# Editing a minibinder against a winged helix-turn-helix protein

The binding site on this bacterial winged helix-turn-helix domain-containing protein poses a mixed chemical problem. A binder must cover nonpolar surface on both helices and strands while accommodating the acidic and basic side chains among them. All structures and outcomes here are computed rather than measured, so read every binding effect as a prediction.

Target sequence: MDKHIIGENAGKLWRLLSTDVHRKWTLQEVKDATGFNDLEAASAIGWLAREDKIQFELEHHSTKDKNVFLYLMLNVYF

Starting design, a 77-residue minibinder with three helices: SEEEEDAKYLAKALYFVLAAEIDEEPSDEEFERIRARVRRDIAALFPGLSDAEVDRIVDSAGAEVREQYEEAAREAQ

Co-folded model of the target and the binder:
Amino acid sequence: MDKHIIGENAGKLWRLLSTDVHRKWTLQEVKDATGFNDLEAASAIGWLAREDKIQFELEHHSTKDKNVFLYLMLNVYF
Amino acid sequence: SEEEEDAKYLAKALYFVLAAEIDEEPSDEEFERIRARVRRDIAALFPGLSDAEVDRIVDSAGAEVREQYEEAAREAQ
């Protein structure tokens, strides 16, 4: 996958998350909304994380029930 | 290097994405399968990295993600 494509996909992800800056998204919701496969999603996420624009949250409800969320970091305005 | 730094962020993100697809906490066997996929993808995207560099990057990313899962599991108890 070309680095220019990664940058374009990162922009797509950024715009998606910016539609509701306080929303926590599951990875499946992101994949459904963007059409990304796993590598496309991971590369876009990695790009934004390197720029300190995005954060993961792992949330366990029990040892057999977990959620992984993705959301904008609030300090990204700088 | 900048290429190595790019690979570190991608490896961590890919590990996390693949681990998140598993409904329950990933087993050791599942994490080993995830490692193999991450290594394959990192090596393909960053052909300038040596095998030793790729292994170091992938293993570091895996350790970080596994630690996050272990910490979250302890907090859930």

Each candidate is made from the running best and compared with it. Edits always refer to binder residues.

## Y9Q, I22D and A72Q

This candidate ranks far lower than the start, which remains the running best. Originally, Y9 in helix 1 covers target G46, A49 and R50, loop residue I22 hydrogen-bonds through its backbone to target K66, and A72 in helix 3 meets target L58 and H60. The edited binder cannot be placed reliably, so no single edit can be blamed.

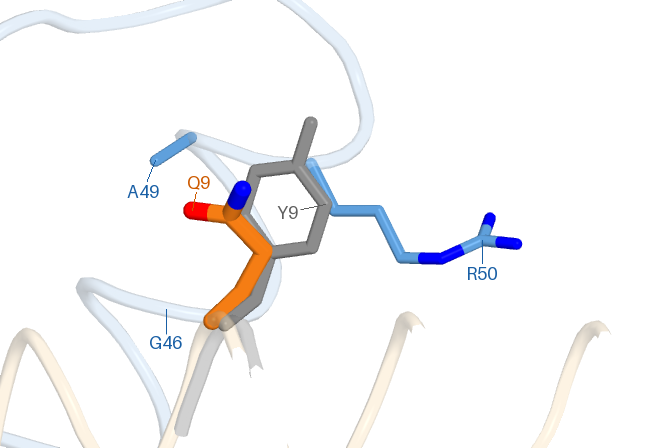
Y9Q beside target G46, A49 and R50, with the old side chain gray, the new one orange and target residues blue. These views use one predicted model apiece and draw its polar contacts as dashes; some don't hold up in repeat predictions, and the text doesn't count them.

## V17I, A20D and E24G

Together, these edits are expected to help, and all are carried forward. In helix 1, I17 trades target L27 for A41 while keeping D38 and A42. Where A20 only touches target V68, D20 also reaches L27 and forms hydrogen bonds with K66 and the V68 backbone. In the loop, G24 gives up close contact with target K64, while neighboring E25 gains a backbone hydrogen bond to target T63. The added bonds plausibly anchor this end of the helix.

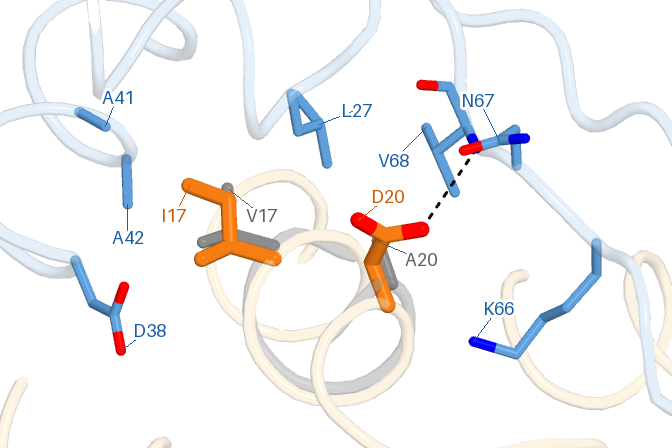
V17I and A20D among target L27, D38, A41, A42, K66 and V68.

## E5D and Y9R

The pair is predicted to bind worse and is dropped. Shortening E5 in helix 1 removes its contact with target R50. R9 loses target G46 and brings a positive charge close to R50, so repulsion may add to poorer coverage.

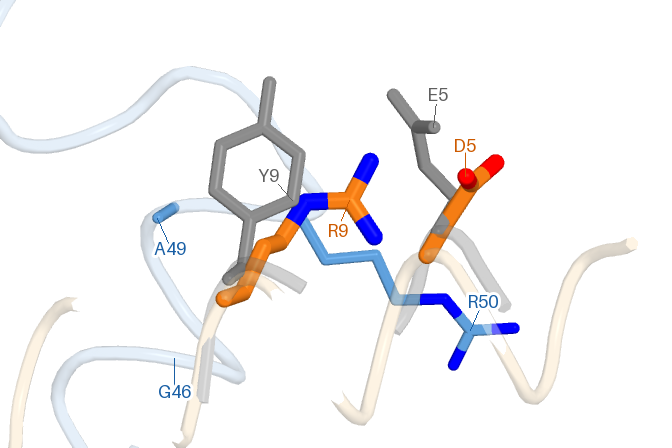
Y9R and E5D near target G46, A49 and R50.

## A44G

A44G ranks about the same, and the running best stands. Neither residue at this helix 2 position makes steady contact with the target. The bond from binder E25 to target T63 disappears at no evident cost.

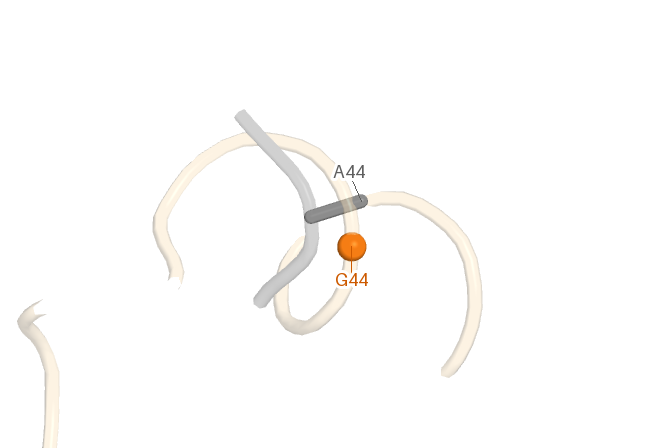
A44G, with no target residue close enough to be drawn.

## Y69F

This candidate is expected to be a stronger binder and becomes the running best. The helix 3 ring keeps target L58 and K66 and now also reaches V68. Removing the hydroxyl probably lets it settle more comfortably against these nonpolar parts of the strands.

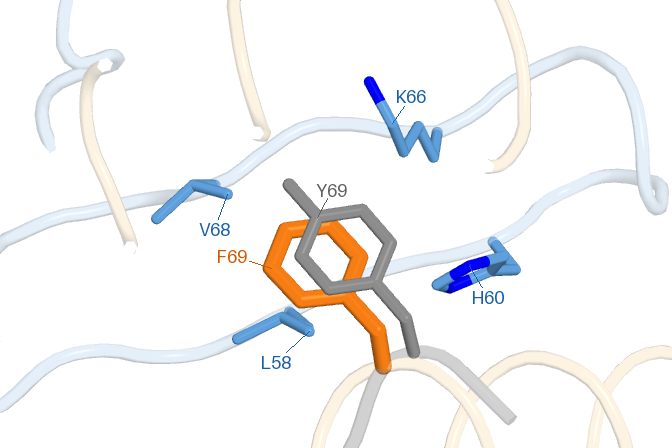
Y69F beside target L58, H60, K66 and V68.

## I17V

Returning to valine leaves predicted binding essentially unchanged, so I17 stays. The smaller side chain loses target A41 but holds D38 and A42. Either branched residue appears adequate, which suggests that the earlier gain owes more to A20D, E24G or both.

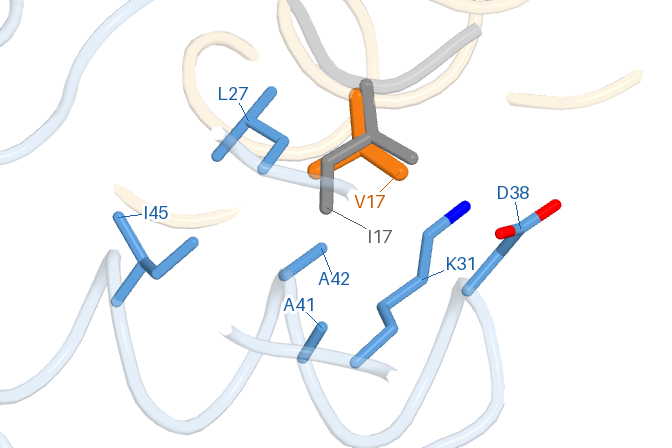
I17V among target L27, D38, A41 and A42.

## A13E and L14Q

These edits are expected to hurt greatly and are discarded. In the running best, helix 1 presses A13 against target A42, I45 and F56, and L14 against target D38 and A42. The candidate has no dependable bound model, but burying a charge and an amide on this largely nonpolar surface would likely be costly.

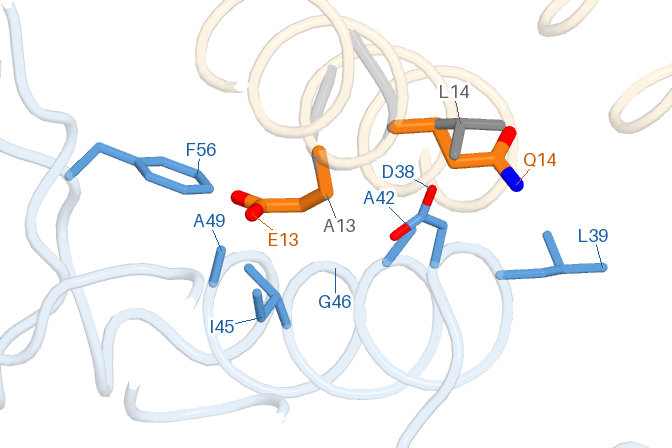
A13E and L14Q laid onto the earlier design's pose, near target D38, A42, I45 and F56.

## Y9L

Y9L ranks far lower, and tyrosine stays. Leucine retains target R50 but loses G46 and A49, and binder D6 no longer rests against R50. Glycine and alanine leave a shallow patch on the target helix, which a flat ring seems to cover better than a branched side chain.

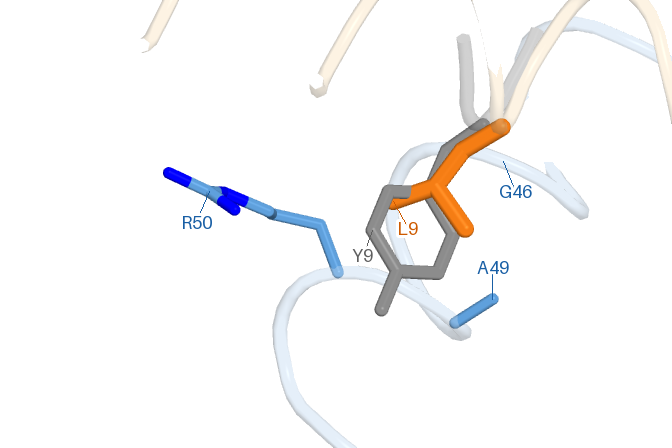
Y9L opposite target G46, A49 and R50.

## E2L and Y9F

The candidate is predicted to bind about as well as the running best and is not adopted. Position 2 only grazes target R50 with either side chain. F9 preserves tyrosine's contacts with target G46, A49 and R50, suggesting that the ring matters and the hydroxyl is dispensable.

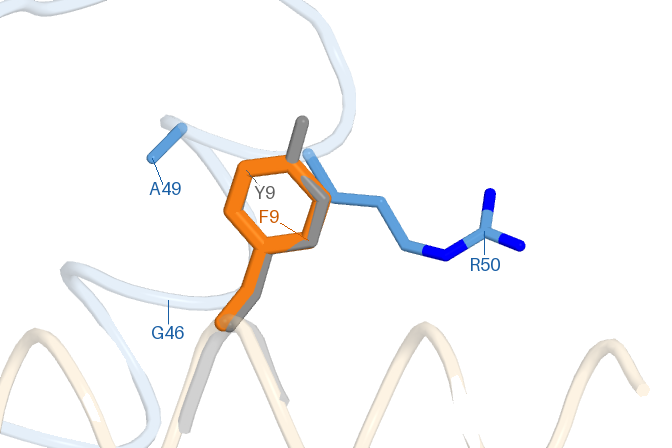
Y9F alongside target G46, A49 and R50.

## L14W

With L14W, the design is expected to be a much weaker binder, so leucine remains. Tryptophan keeps target D38 and A42 and adds L39, but binder D41 loses target L39 and binder F69 loses target V68. The bulky ring may disturb how the other helices sit.

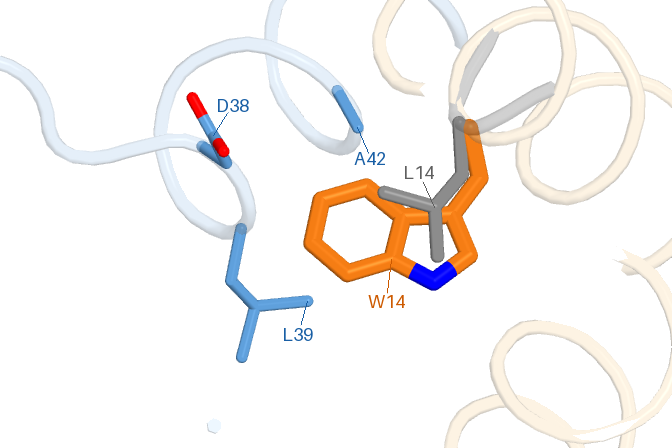
L14W beside target D38, L39 and A42.

## A13L and Q77T

This pair ranks far lower and is set aside, with no reliable bound arrangement. Terminal Q77 has no lasting target contact to lose, whereas A13 lies against target A42, I45 and F56. Crowding at position 13 is the likelier cause and would also fit A13E, although neither edit is tested alone.

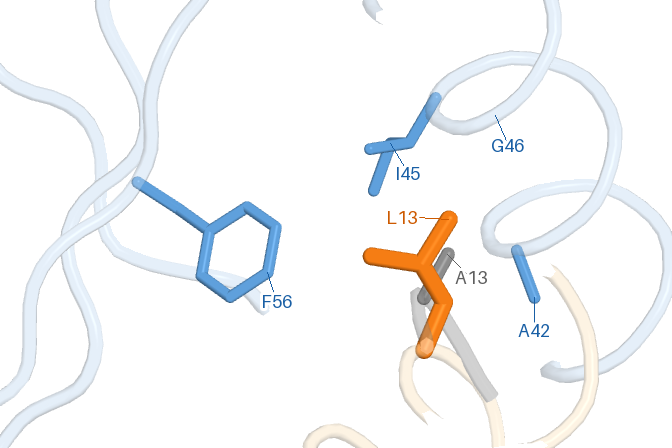
A13L among target A42, I45, G46 and F56.

## E5D and I17A

The edited design is predicted to bind far worse, and neither edit is kept. Beforehand, E5 touches target R50 and I17 covers target D38, A41 and A42; the new contacts are too uncertain to describe. Alanine may be too small for a space that valine and isoleucine both fill, though E5D could contribute.

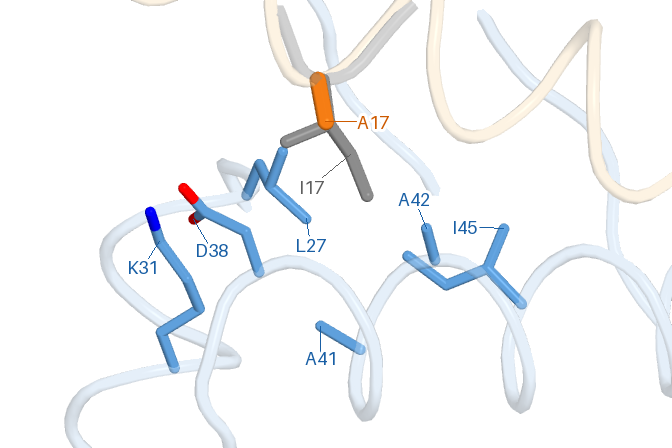
I17A near target L27, D38, A41 and A42.

## E5R, L14N and L45F

This combination is expected to hurt considerably and is dropped. R5 hydrogen-bonds to the backbone of target R50 but brings like charges together. N14 keeps target A42 and loses D38. In helix 2, F45 adds target I6 to M1 and L39, while binder F69 loses target V68. Repulsion and poorer packing may outweigh the new contacts.

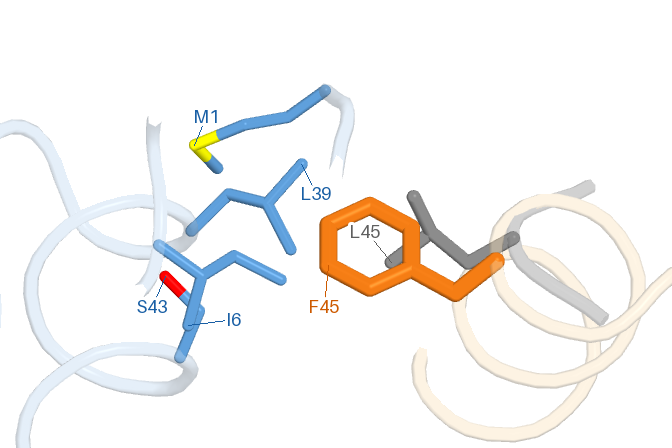
L45F among target M1, I6, L39 and S43.

## E2K, A19E and E21D

The candidate ranks far lower, leaving the running best in place. Position 2 still only skims target R50, and position 19 keeps its backbone hydrogen bond to target K66. The shorter D21 loses the salt bridge to target K31 yet stays near acidic D38, plausibly retaining repulsion without the compensating attraction. Binder D20 also loses its bond to target K66.

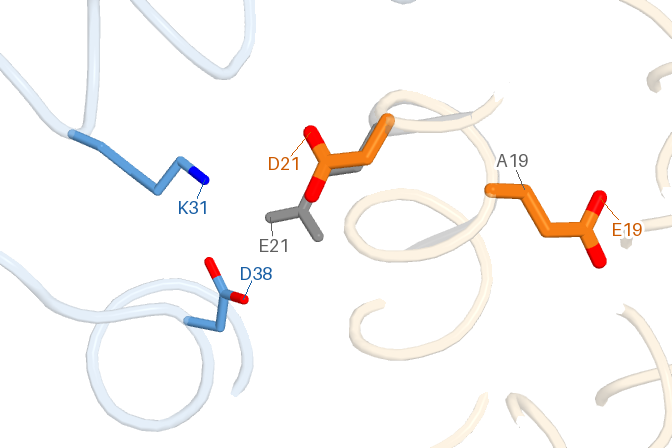
E21D and A19E with target K31 and D38.

## F16I and L45V

This pair is predicted to bind better, and both edits join the running best. In helix 1, I16 keeps target F56 and exchanges L58 for V68. V45 releases target M1 but holds L39, which binder L14 now also touches. Smaller nonpolar side chains may allow closer seating, though their separate effects are unknown.

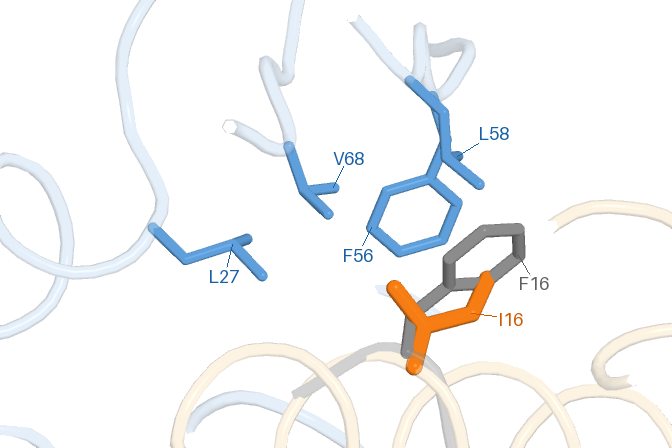
F16I among target L27, F56, L58 and V68.

## G24R and F69Y

These edits are expected to make a weaker binder and are not retained. R24 loses glycine's backbone hydrogen bond to target K66, and binder D20 and E25 lose their bonds to target K66 and H60, respectively. Y69 trades target V68 for H60. The result agrees with the earlier preference for F69, and the loop may also benefit from glycine's flexibility.

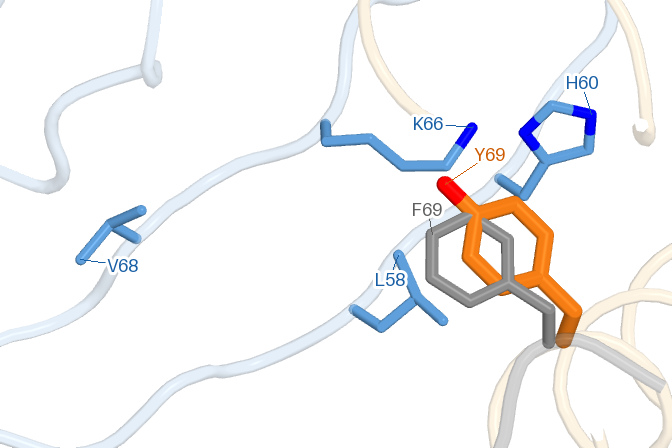
F69Y beside target L58, H60, K66 and V68.

## E5D, Y9Q and E25H

This candidate ranks lower, so the running best holds. D5 loses the salt bridge that E5 now makes with target R50, Q9 loses target A49, and H25 loses the hydrogen bond to target H60. Any of these could contribute.

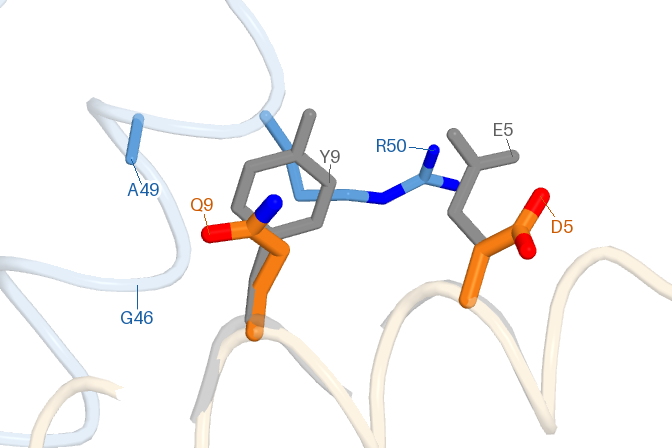
Y9Q and E5D near target G46, A49 and R50.

## Y9L and E21S

The pair is predicted to bind far worse and is discarded. L9 again leaves target G46 and A49 uncovered, while S21 forfeits the salt bridge to target K31. Because Y9L alone already ranks far lower, the effect of E21S is unclear.

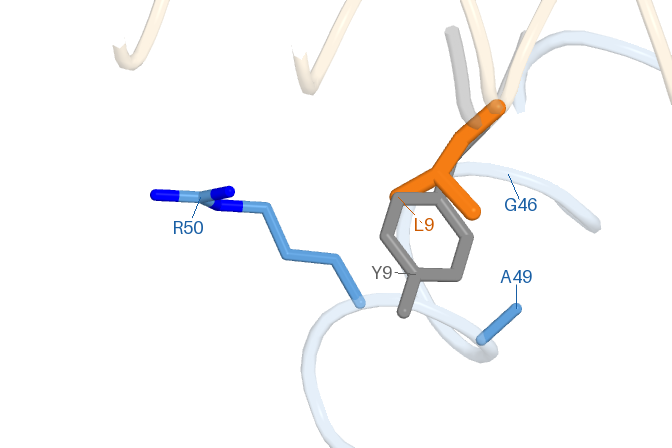
Y9L with target G46, A49 and R50.

## The final design

The overall best carries F16I, V17I, A20D, E24G, L45V and Y69F. It ranks far higher than the start, and its interface is modeled with confidence.

Final sequence: SEEEEDAKYLAKALYIILADEIDGEPSDEEFERIRARVRRDIAAVFPGLSDAEVDRIVDSAGAEVREQFEEAAREAQ

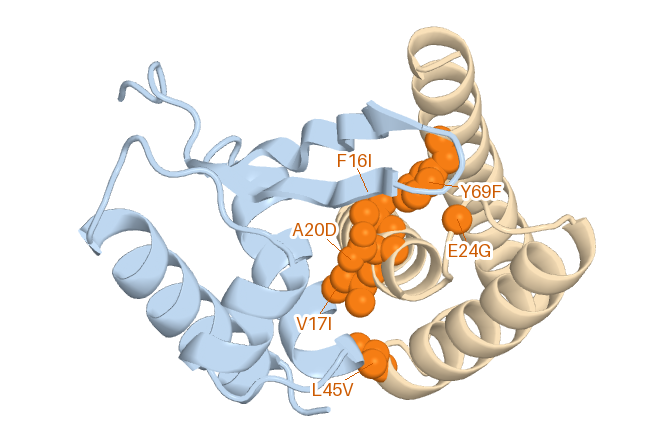
The final complex, with the target pale blue, the binder pale orange and side chains that differ from the start as orange spheres.

## What this target wants from a binder

The predictions favor a closely fitted helix 1. Position 9 does best with an aromatic ring, tyrosine or phenylalanine, over target G46, A49 and R50. Around target A42, the preferred binder residues are a small alanine at 13, leucine at 14, and isoleucine or valine at 17.

Against the target's strands, phenylalanine is favored over tyrosine at binder position 69. I16 is supported jointly with V45, and D20 jointly with G24, in a stretch that hydrogen-bonds to target K66. Acidic side chains complete the modeled interface, with binder E5 and D6 pairing with target R50, and binder E21 with target K31.

The clearest edits to avoid are Y9L and L14W. On evidence from combined edits, the predictions also disfavor enlarging A13, making position 14 polar, shrinking position 17 to alanine, shortening E5 or E21, and placing positive charge beside target R50.